Biochemist: How does a binder grip a surface where greasy side chains lie among charged ones and backbone groups that need hydrogen-bond partners? That is the problem this NIPSNAP domain-containing protein from Actinomycetes poses for a nanobody.

The target sequence is: MYQLRFYTLRTAEALQDYATVHWPRHIPSLRAFGVTTHGIWTDHDADTHRLVALIAYPDGADPGEVTAAYMASPEFAADMRGFDIGNIVDVEEVLLDPAALSPLS

The starting nanobody is: QVQLQESGGGLVQAGGSLRLSCAASGTVSRYSIMGWYRQAPGKEREFVATILNEDNIDYADSVKGRFTISRDNAKNTVYLQMNSLKPEDTAVYYCAVIGLFGSGGTYWGQGTQVTVSS

Co-folded model of the target and the binder:
Amino acid sequence: MYQLRFYTLRTAEALQDYATVHWPRHIPSLRAFGVTTHGIWTDHDADTHRLVALIAYPDGADPGEVTAAYMASPEFAADMRGFDIGNIVDVEEVLLDPAALSPLS
Amino acid sequence: QVQLQESGGGLVQAGGSLRLSCAASGTVSRYSIMGWYRQAPGKEREFVATILNEDNIDYADSVKGRFTISRDNAKNTVYLQMNSLKPEDTAVYYCAVIGLFGSGGTYWGQGTQVTVSS
Repeated sequence: MYQLRFYTLRTAEALQDYATVHWPRHIPSLRAFGVTTHGIWTDHDADTHRLVALIAYPDGADPGEVTAAYMASPEFAADMRGFDIGNIVDVEEVLLDPAALSPLS
Repeated sequence: QVQLQESGGGLVQAGGSLRLSCAASGTVSRYSIMGWYRQAPGKEREFVATILNEDNIDYADSVKGRFTISRDNAKNTVYLQMNSLKPEDTAVYYCAVIGLFGSGGTYWGQGTQVTVSS
């Protein structure tokens, strides 16, 4: 099961910090919880201050349980260290099933 | 689905204090960010304070030392203690819950008016 995640940051600096420091930390930590990161992008329109991530949960896993376990971990605390959480203005998420013949299945 | 209900707003003289509360209904992870934002007439909504836990609290420079954010995870409630209020603190104050992972994204309350008279 795949999920798109959209993060809106208050400033371009916060976006840069989140995209280049904190999300790269999330990648190996999420892997340890069975979550694969397929990509991290910033919106081409720089005024949006938006980061997009595509992740995949393990087969048969409950996304809520997996993310709760990660967020309770010392890995999550370390991954967020040094980031001012007030800079995150919005988070959206969409769970996705692959379409037939999707290159990513 | 999360619904947020703010309370505790009102009219207060400069130098006074107010305590805002925001109760969340539905499932709110203890690992969601809870926060307060405000919007004065004719201005953009601005950040006031956020809390993830006791080690991850952030304040706007304009309120540091005067405002204190706290949360009670057992009650799914976030509080904002506002001391030494100034006329420039006059705004509608909004509660927010922001899920970094899980919990369905971001939810906003309807807002509560705070008016500080000189």

Structural biologist: Every structure and outcome here is computed, a plausible guess rather than a measurement. Numbering is sequential along each chain, not by an antibody scheme. The binder's CDR3 supplies Phe101, which nestles among target Trp23, Tyr70, Met71 and Phe76, and Thr106, which pairs with the strand at target Val91. CDR1 and CDR2 reach target Met71, Ile85 and Gly86. Each design is compared with the parent sequence, the best so far.

Biochemist: Which way does affinity move with binder Gly102 to Tyr?

Structural biologist: Downward, by prediction. This CDR3 glycine only grazes target Arg5, Thr67 and Glu93, and with tyrosine no reliable binding arrangement emerges. The ring may be too bulky here.

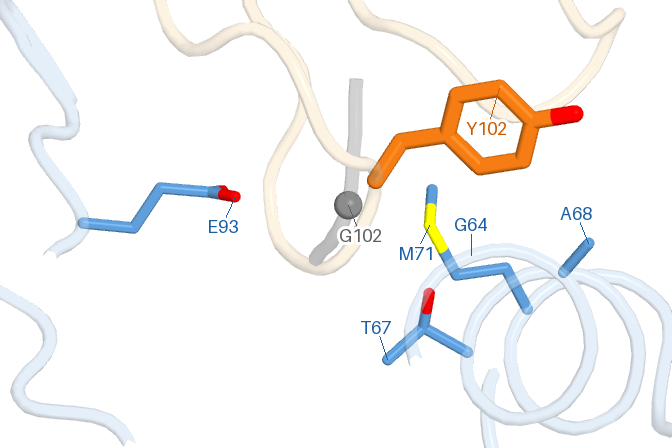
Gly102 to Tyr near target Thr67 and Glu93, with the old side chain gray, the new one orange and target residues blue. Only one of the repeated predictions is pictured each time, with dashes for its possible hydrogen bonds; some don't hold up in repeat predictions, and the text doesn't count them.

Biochemist: What is the expected affinity change for binder Ile33 to Trp?

Structural biologist: A decrease. Ile33, in CDR1, rests against target Ile85, whereas the tryptophan design finds no convincing placement. An indole probably overfills that aliphatic contact.

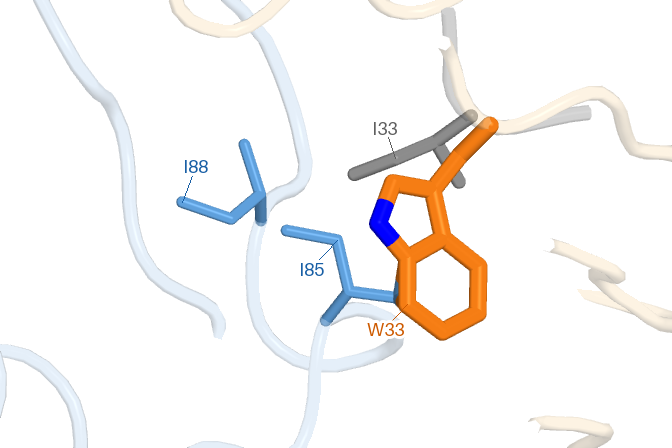
Ile33 to Trp beside target Ile85 and Ile88.

Biochemist: Before I order binder Tyr31 to Val, does it hurt binding?

Structural biologist: No, it is predicted to be essentially neutral. The CDR1 tyrosine lies against target Met71 and Ala72, and valine makes no lasting contact, so that packing seems dispensable in this parent sequence. Tyr31 stays.

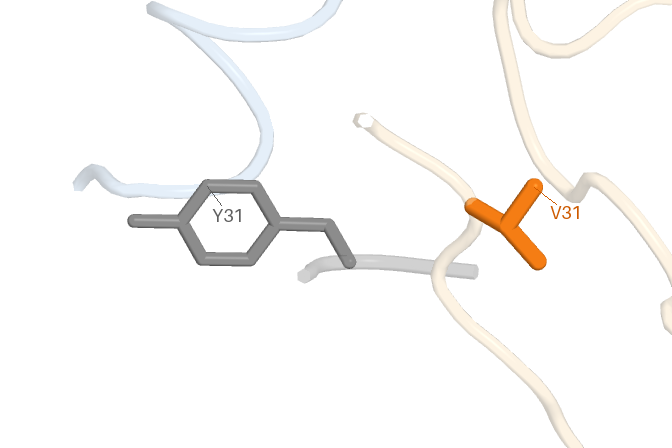
Tyr31 to Val, with the old binder laid onto the new pose and no target residue close enough to draw.

Biochemist: What follows from binder Thr50 to Pro together with Phe101 to Tyr?

Structural biologist: Predicted binding becomes much stronger, and both edits enter the parent sequence. In CDR2, proline keeps threonine's contact with target Ile85 but gives up its packing and hydrogen bond at Gly86. Tyr101 retains the ring's contacts with target Trp23, His26 and Phe76, adds hydrogen bonds to Tyr18 and His26, and uses its backbone to bond with Arg5, Tyr7 and Thr67. Binder Leu100 loses its bonds to target Arg5 and Tyr7, while binder Leu52 gains target Phe76. A hydroxyl may suit this partly polar pocket, and proline may stiffen CDR2, but the credit cannot be divided.

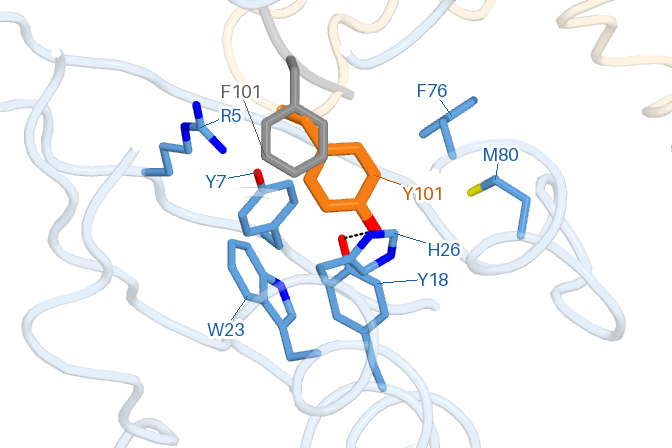
Phe101 to Tyr among target Tyr18, Trp23, His26 and Phe76.

Biochemist: True or false: binder Gly102 to Asn would outperform the parent sequence.

Structural biologist: True, by a wide predicted margin, so Asn102 is carried forward. Glycine offers just a backbone hydrogen bond to target Glu93. Asparagine keeps it, adds bonds to target Gln3, Tyr57, Thr67 and the Pro63 backbone, and settles against Pro63 and Gly64. A compact amide, both donor and acceptor, seems to fit a polar niche where tyrosine, in the earlier background, did not.

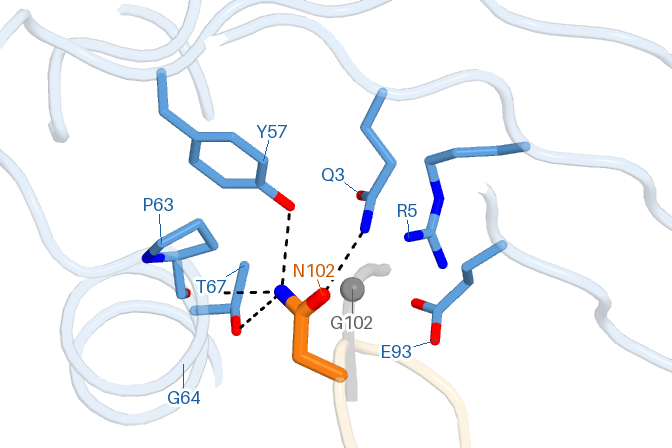
Gly102 to Asn among target Gln3, Tyr57, Pro63, Thr67 and Glu93.

Biochemist: Where does affinity go with binder Pro50 to Thr plus Asn102 to Gly?

Structural biologist: Sharply downward in the prediction. The edits remove proline from target Ile85 and the amide from its network, and no dependable complex forms. Gly102 does give a defined complex alongside Pro50, which hints that the proline matters too.

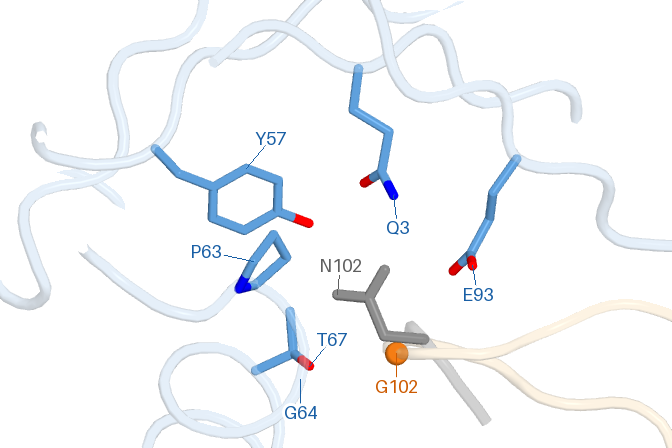
Asn102 to Gly near target Gln3, Tyr57 and Thr67.

Biochemist: What change is expected from binder Ile51 to Val with Ile98 to Asp?

Structural biologist: A large drop in predicted affinity. Position 51, in CDR2, goes from brushing target Ile85 to no stable contact. In CDR3, Ile98 leans on target Ile88, but aspartate lies by Phe76 and Ile85 as the binder shifts. A carboxylate among hydrophobic groups is the likelier culprit, though neither edit is isolated.

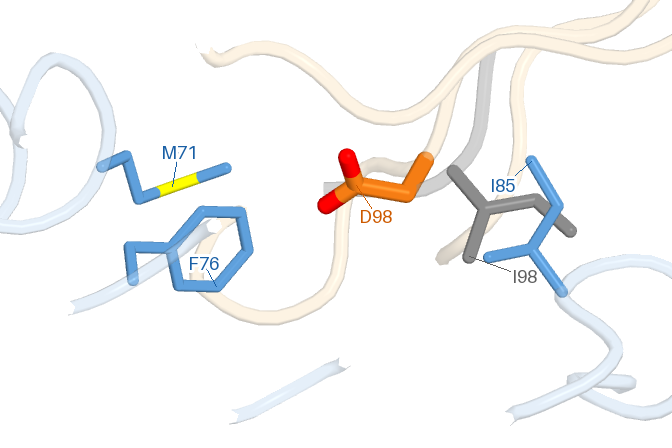
Ile98 to Asp near target Phe76 and Ile85, with the old binder laid onto the new pose.

Biochemist: Would binder Ile33 to Val with Leu100 to Ile hurt binding?

Structural biologist: Yes, modelled binding suffers badly. Ile33 now touches target Ile85 and Ile88, and the shorter valine holds neither. In CDR3, Ile100 preserves leucine's backbone bond to target Arg5 and adds contact with Ile88. Lost reach at position 33 could explain the result, but so could the changed branching at 100.

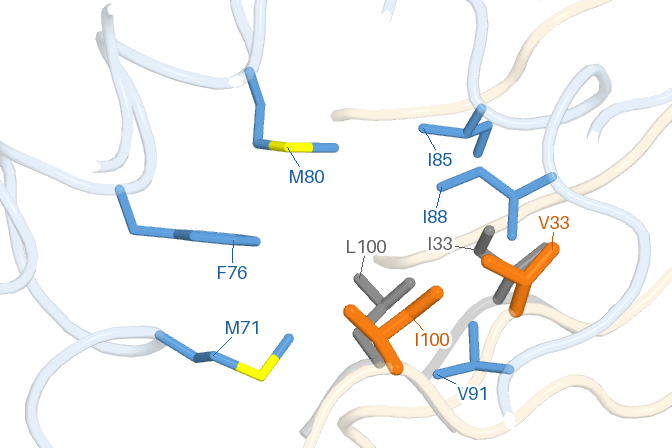
Leu100 to Ile and Ile33 to Val near target Phe76, Ile85 and Ile88.

Biochemist: What is the consequence of binder Asn56 to Asp with Ile98 to Asp?

Structural biologist: Binding is computed to be far weaker, with no trustworthy placement. Asn56, in CDR2, hydrogen-bonds to the backbone of target Met80, and aspartate cannot donate as an amide does. Asp98 again puts charge where isoleucine meets target Ile88. Either edit could be responsible.

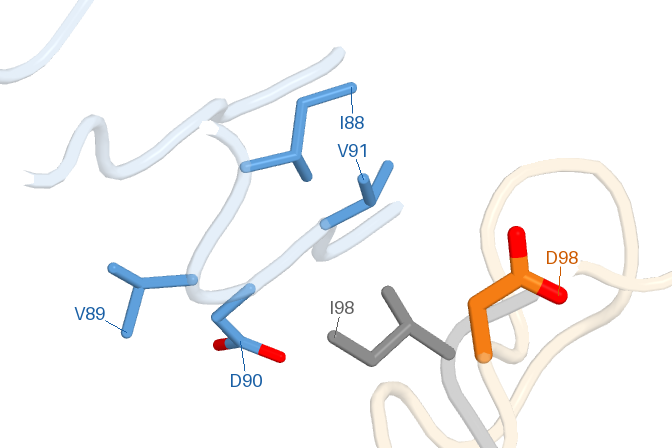
Ile98 to Asp near target Ile88 and Asp90, with the variant laid onto the earlier design's pose.

Biochemist: True or false: binder Ile98 to Arg with Asn102 to Gly would beat the parent sequence.

Structural biologist: False, it is predicted to fall far short, without a settled binding mode. Arginine replaces the hydrophobic partner of target Ile88, and glycine erases the amide's bonds. Losing Asn102 is costly in itself, so this says little about arginine alone.

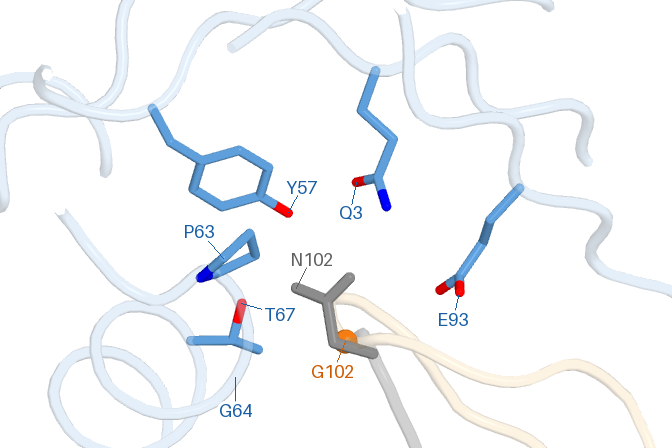
Asn102 to Gly beside target Gln3, Tyr57, Pro63 and Thr67.

Biochemist: In which direction does binder Tyr31 to Leu move affinity?

Structural biologist: Down, according to the model. Leucine keeps target Met71 but trades Ala72 for Ala68. Since valine is neutral in the starting background without any lasting contact, the contacts do not readily explain this loss.

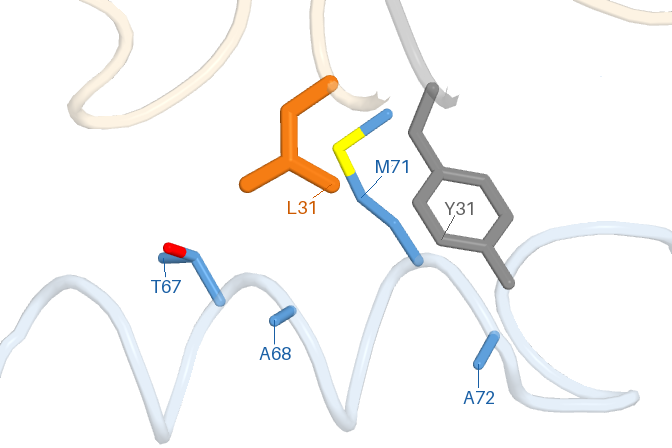
Tyr31 to Leu beside target Ala68, Met71 and Ala72.

Biochemist: What should I expect from binder Asp58 to Ile?

Structural biologist: A steep decrease in predicted affinity. This CDR2 aspartate sits near the like charge of target Asp84, but it also touches Gly86 and hydrogen-bonds to its backbone. Isoleucine retains only the contact with Asp84. The hydrogen bond apparently outweighs any repulsion.

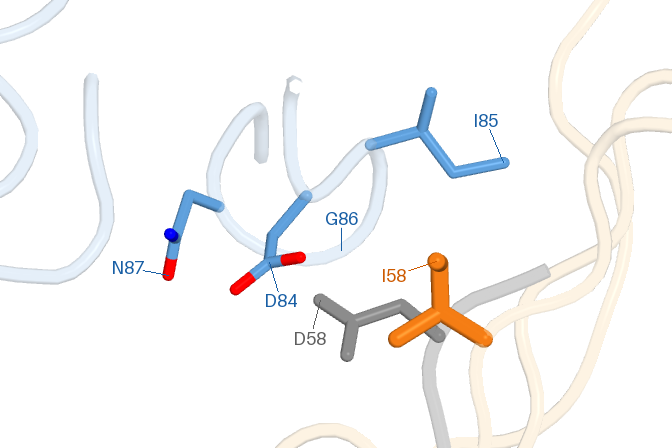
Asp58 to Ile beside target Asp84 and Gly86.

Biochemist: Before I order binder Tyr31 to Phe with Leu100 to Pro, is there a penalty?

Structural biologist: Yes, a heavy one is predicted. Phe31 exchanges target Ala72 for Ala68 while keeping Met71. Pro100 loses the backbone bond to target Arg5 and merely skims Glu93. The binder shifts, and its Tyr101 leaves target Arg5, Tyr70 and Met71. Proline may distort CDR3, although the edits are not separated.

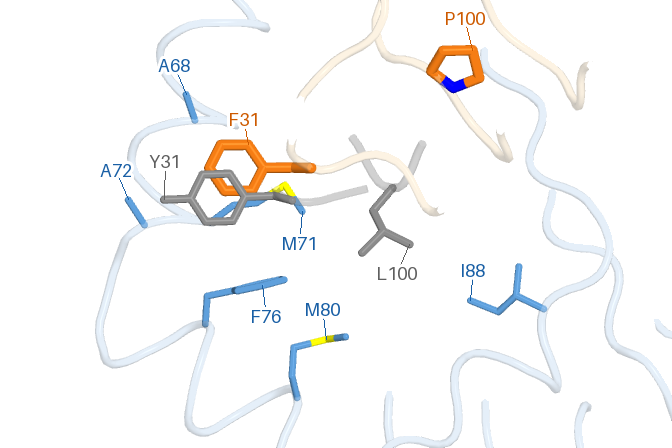
Tyr31 to Phe and Leu100 to Pro near target Ala68, Met71 and Phe76.

Biochemist: What does binder Leu52 to Ser do to binding?

Structural biologist: It weakens it greatly in the prediction. This CDR2 leucine presses against target Phe76, and the serine design has no well-defined position on the target. A small polar side chain presumably cannot cover that aromatic surface.

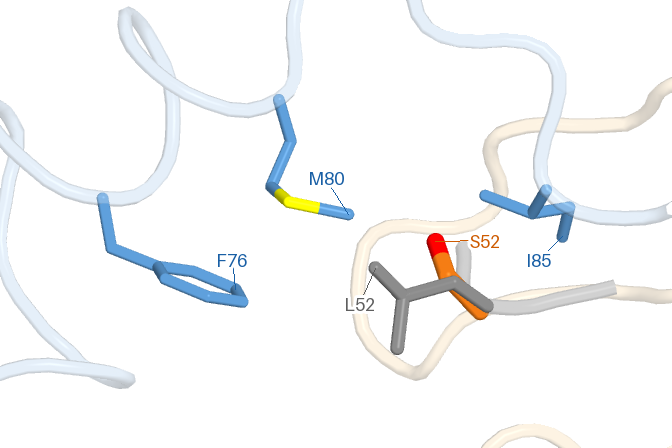
Leu52 to Ser near target Phe76, Met80 and Ile85, with the variant laid onto the earlier design's pose.

Biochemist: True or false: binder Tyr31 to Phe with Asp58 to Trp would outdo the parent sequence.

Structural biologist: False, it is expected to do far worse. Phe31 again swaps target Ala72 for Ala68. Trp58 lies on target Asp84 and Ile85 without the Gly86 hydrogen bond, and binder framework residue Phe47 loses target Arg10. This fits a need for that bond, though Phe31 may contribute.

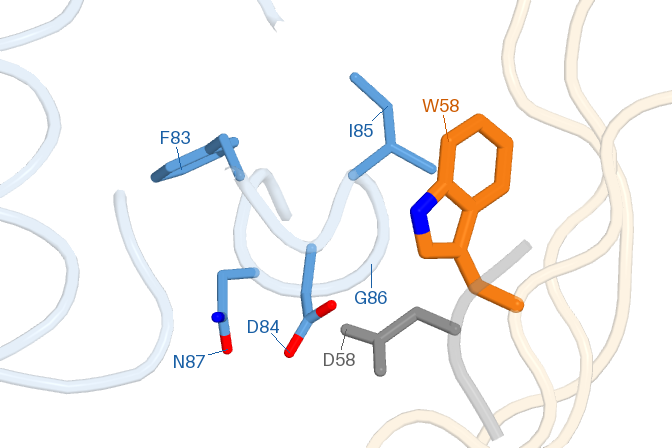
Asp58 to Trp beside target Asp84, Ile85 and Gly86.

Biochemist: Which way does affinity go with binder Leu52 to Ile plus Asp58 to Leu?

Structural biologist: A long way down, as modelled. Ile52 contacts target Ile85 instead of Phe76, while Leu58 touches Asp84 but cannot bond to Gly86. Both lost interactions plausibly matter, in unknown shares.

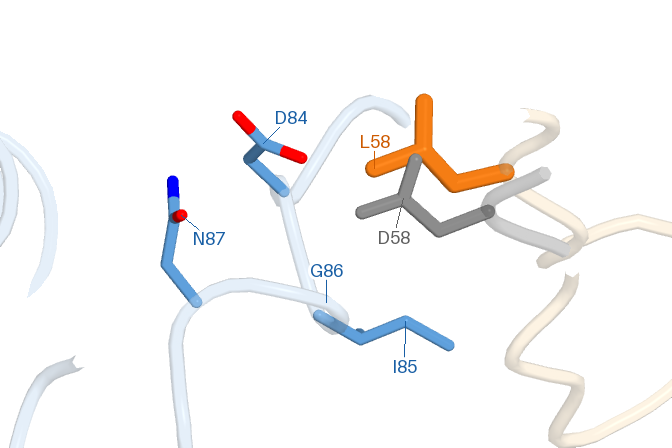
Asp58 to Leu beside target Asp84 and Gly86.

Biochemist: What affinity change is expected for binder Asp58 to Pro?

Structural biologist: A large decrease, with no credible complex. Proline lacks the carboxylate that likely engages the target's Gly86 backbone, and it may also strain the binder's own backbone.

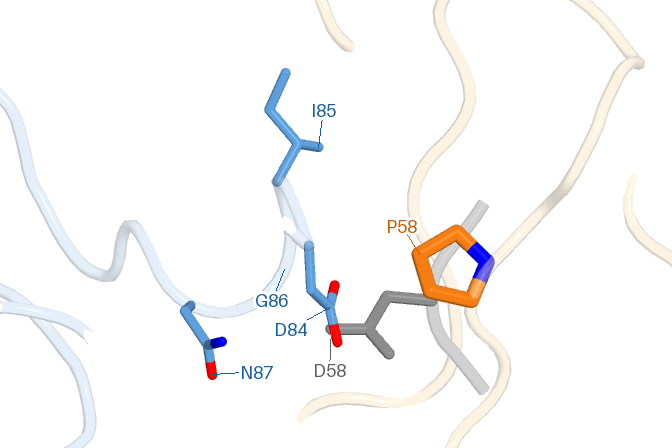
Asp58 to Pro near target Asp84, Ile85 and Gly86.

Biochemist: Which design comes out best overall?

Structural biologist: The one carrying Thr50 to Pro, Phe101 to Tyr and Gly102 to Asn. It has a confidently modelled interface and is predicted to bind far better than the start.

Its sequence is: QVQLQESGGGLVQAGGSLRLSCAASGTVSRYSIMGWYRQAPGKEREFVAPILNEDNIDYADSVKGRFTISRDNAKNTVYLQMNSLKPEDTAVYYCAVIGLYNSGGTYWGQGTQVTVSS

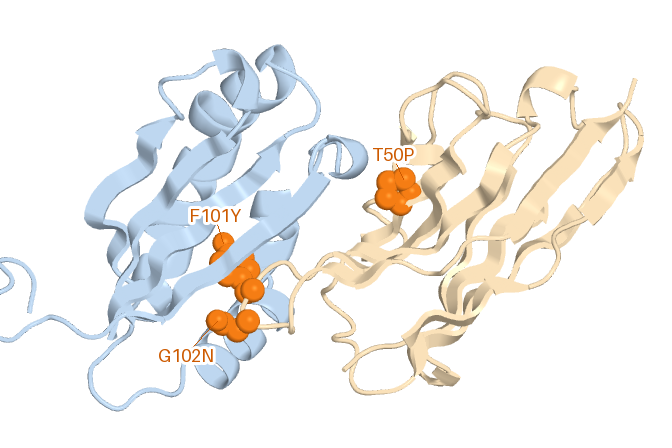
The whole final complex, with the target pale blue, the binder pale orange and the side chains that differ from the start as orange spheres.

Biochemist: So what does this target want from a binder?

Structural biologist: The predictions favor a small amide at binder position 102, bonding with target Gln3, Tyr57 and Thr67. They favor Tyr101 paired with Pro50, although in this complex the tyrosine's steady contacts are packing against target Arg5, Thr67, Tyr70 and Met71, rather than the hydrogen bonds seen earlier. Medium-sized aliphatic side chains at binder positions 33, 52 and 98 cover target Ile85, Phe76 and Ile88. Binder Asp58 is favored for its bond to target Gly86 despite the neighboring negative charge, while binder Asn56, Leu100 and Thr106 supply bonds to target Met80, Arg5 and Asp90.

The predictions disfavor large rings at binder positions 33 and 102, serine at 52, leucine at 31 and hydrophobic replacements at 58. Charge at 98 and proline at 100 also look risky, though that evidence comes only from paired edits.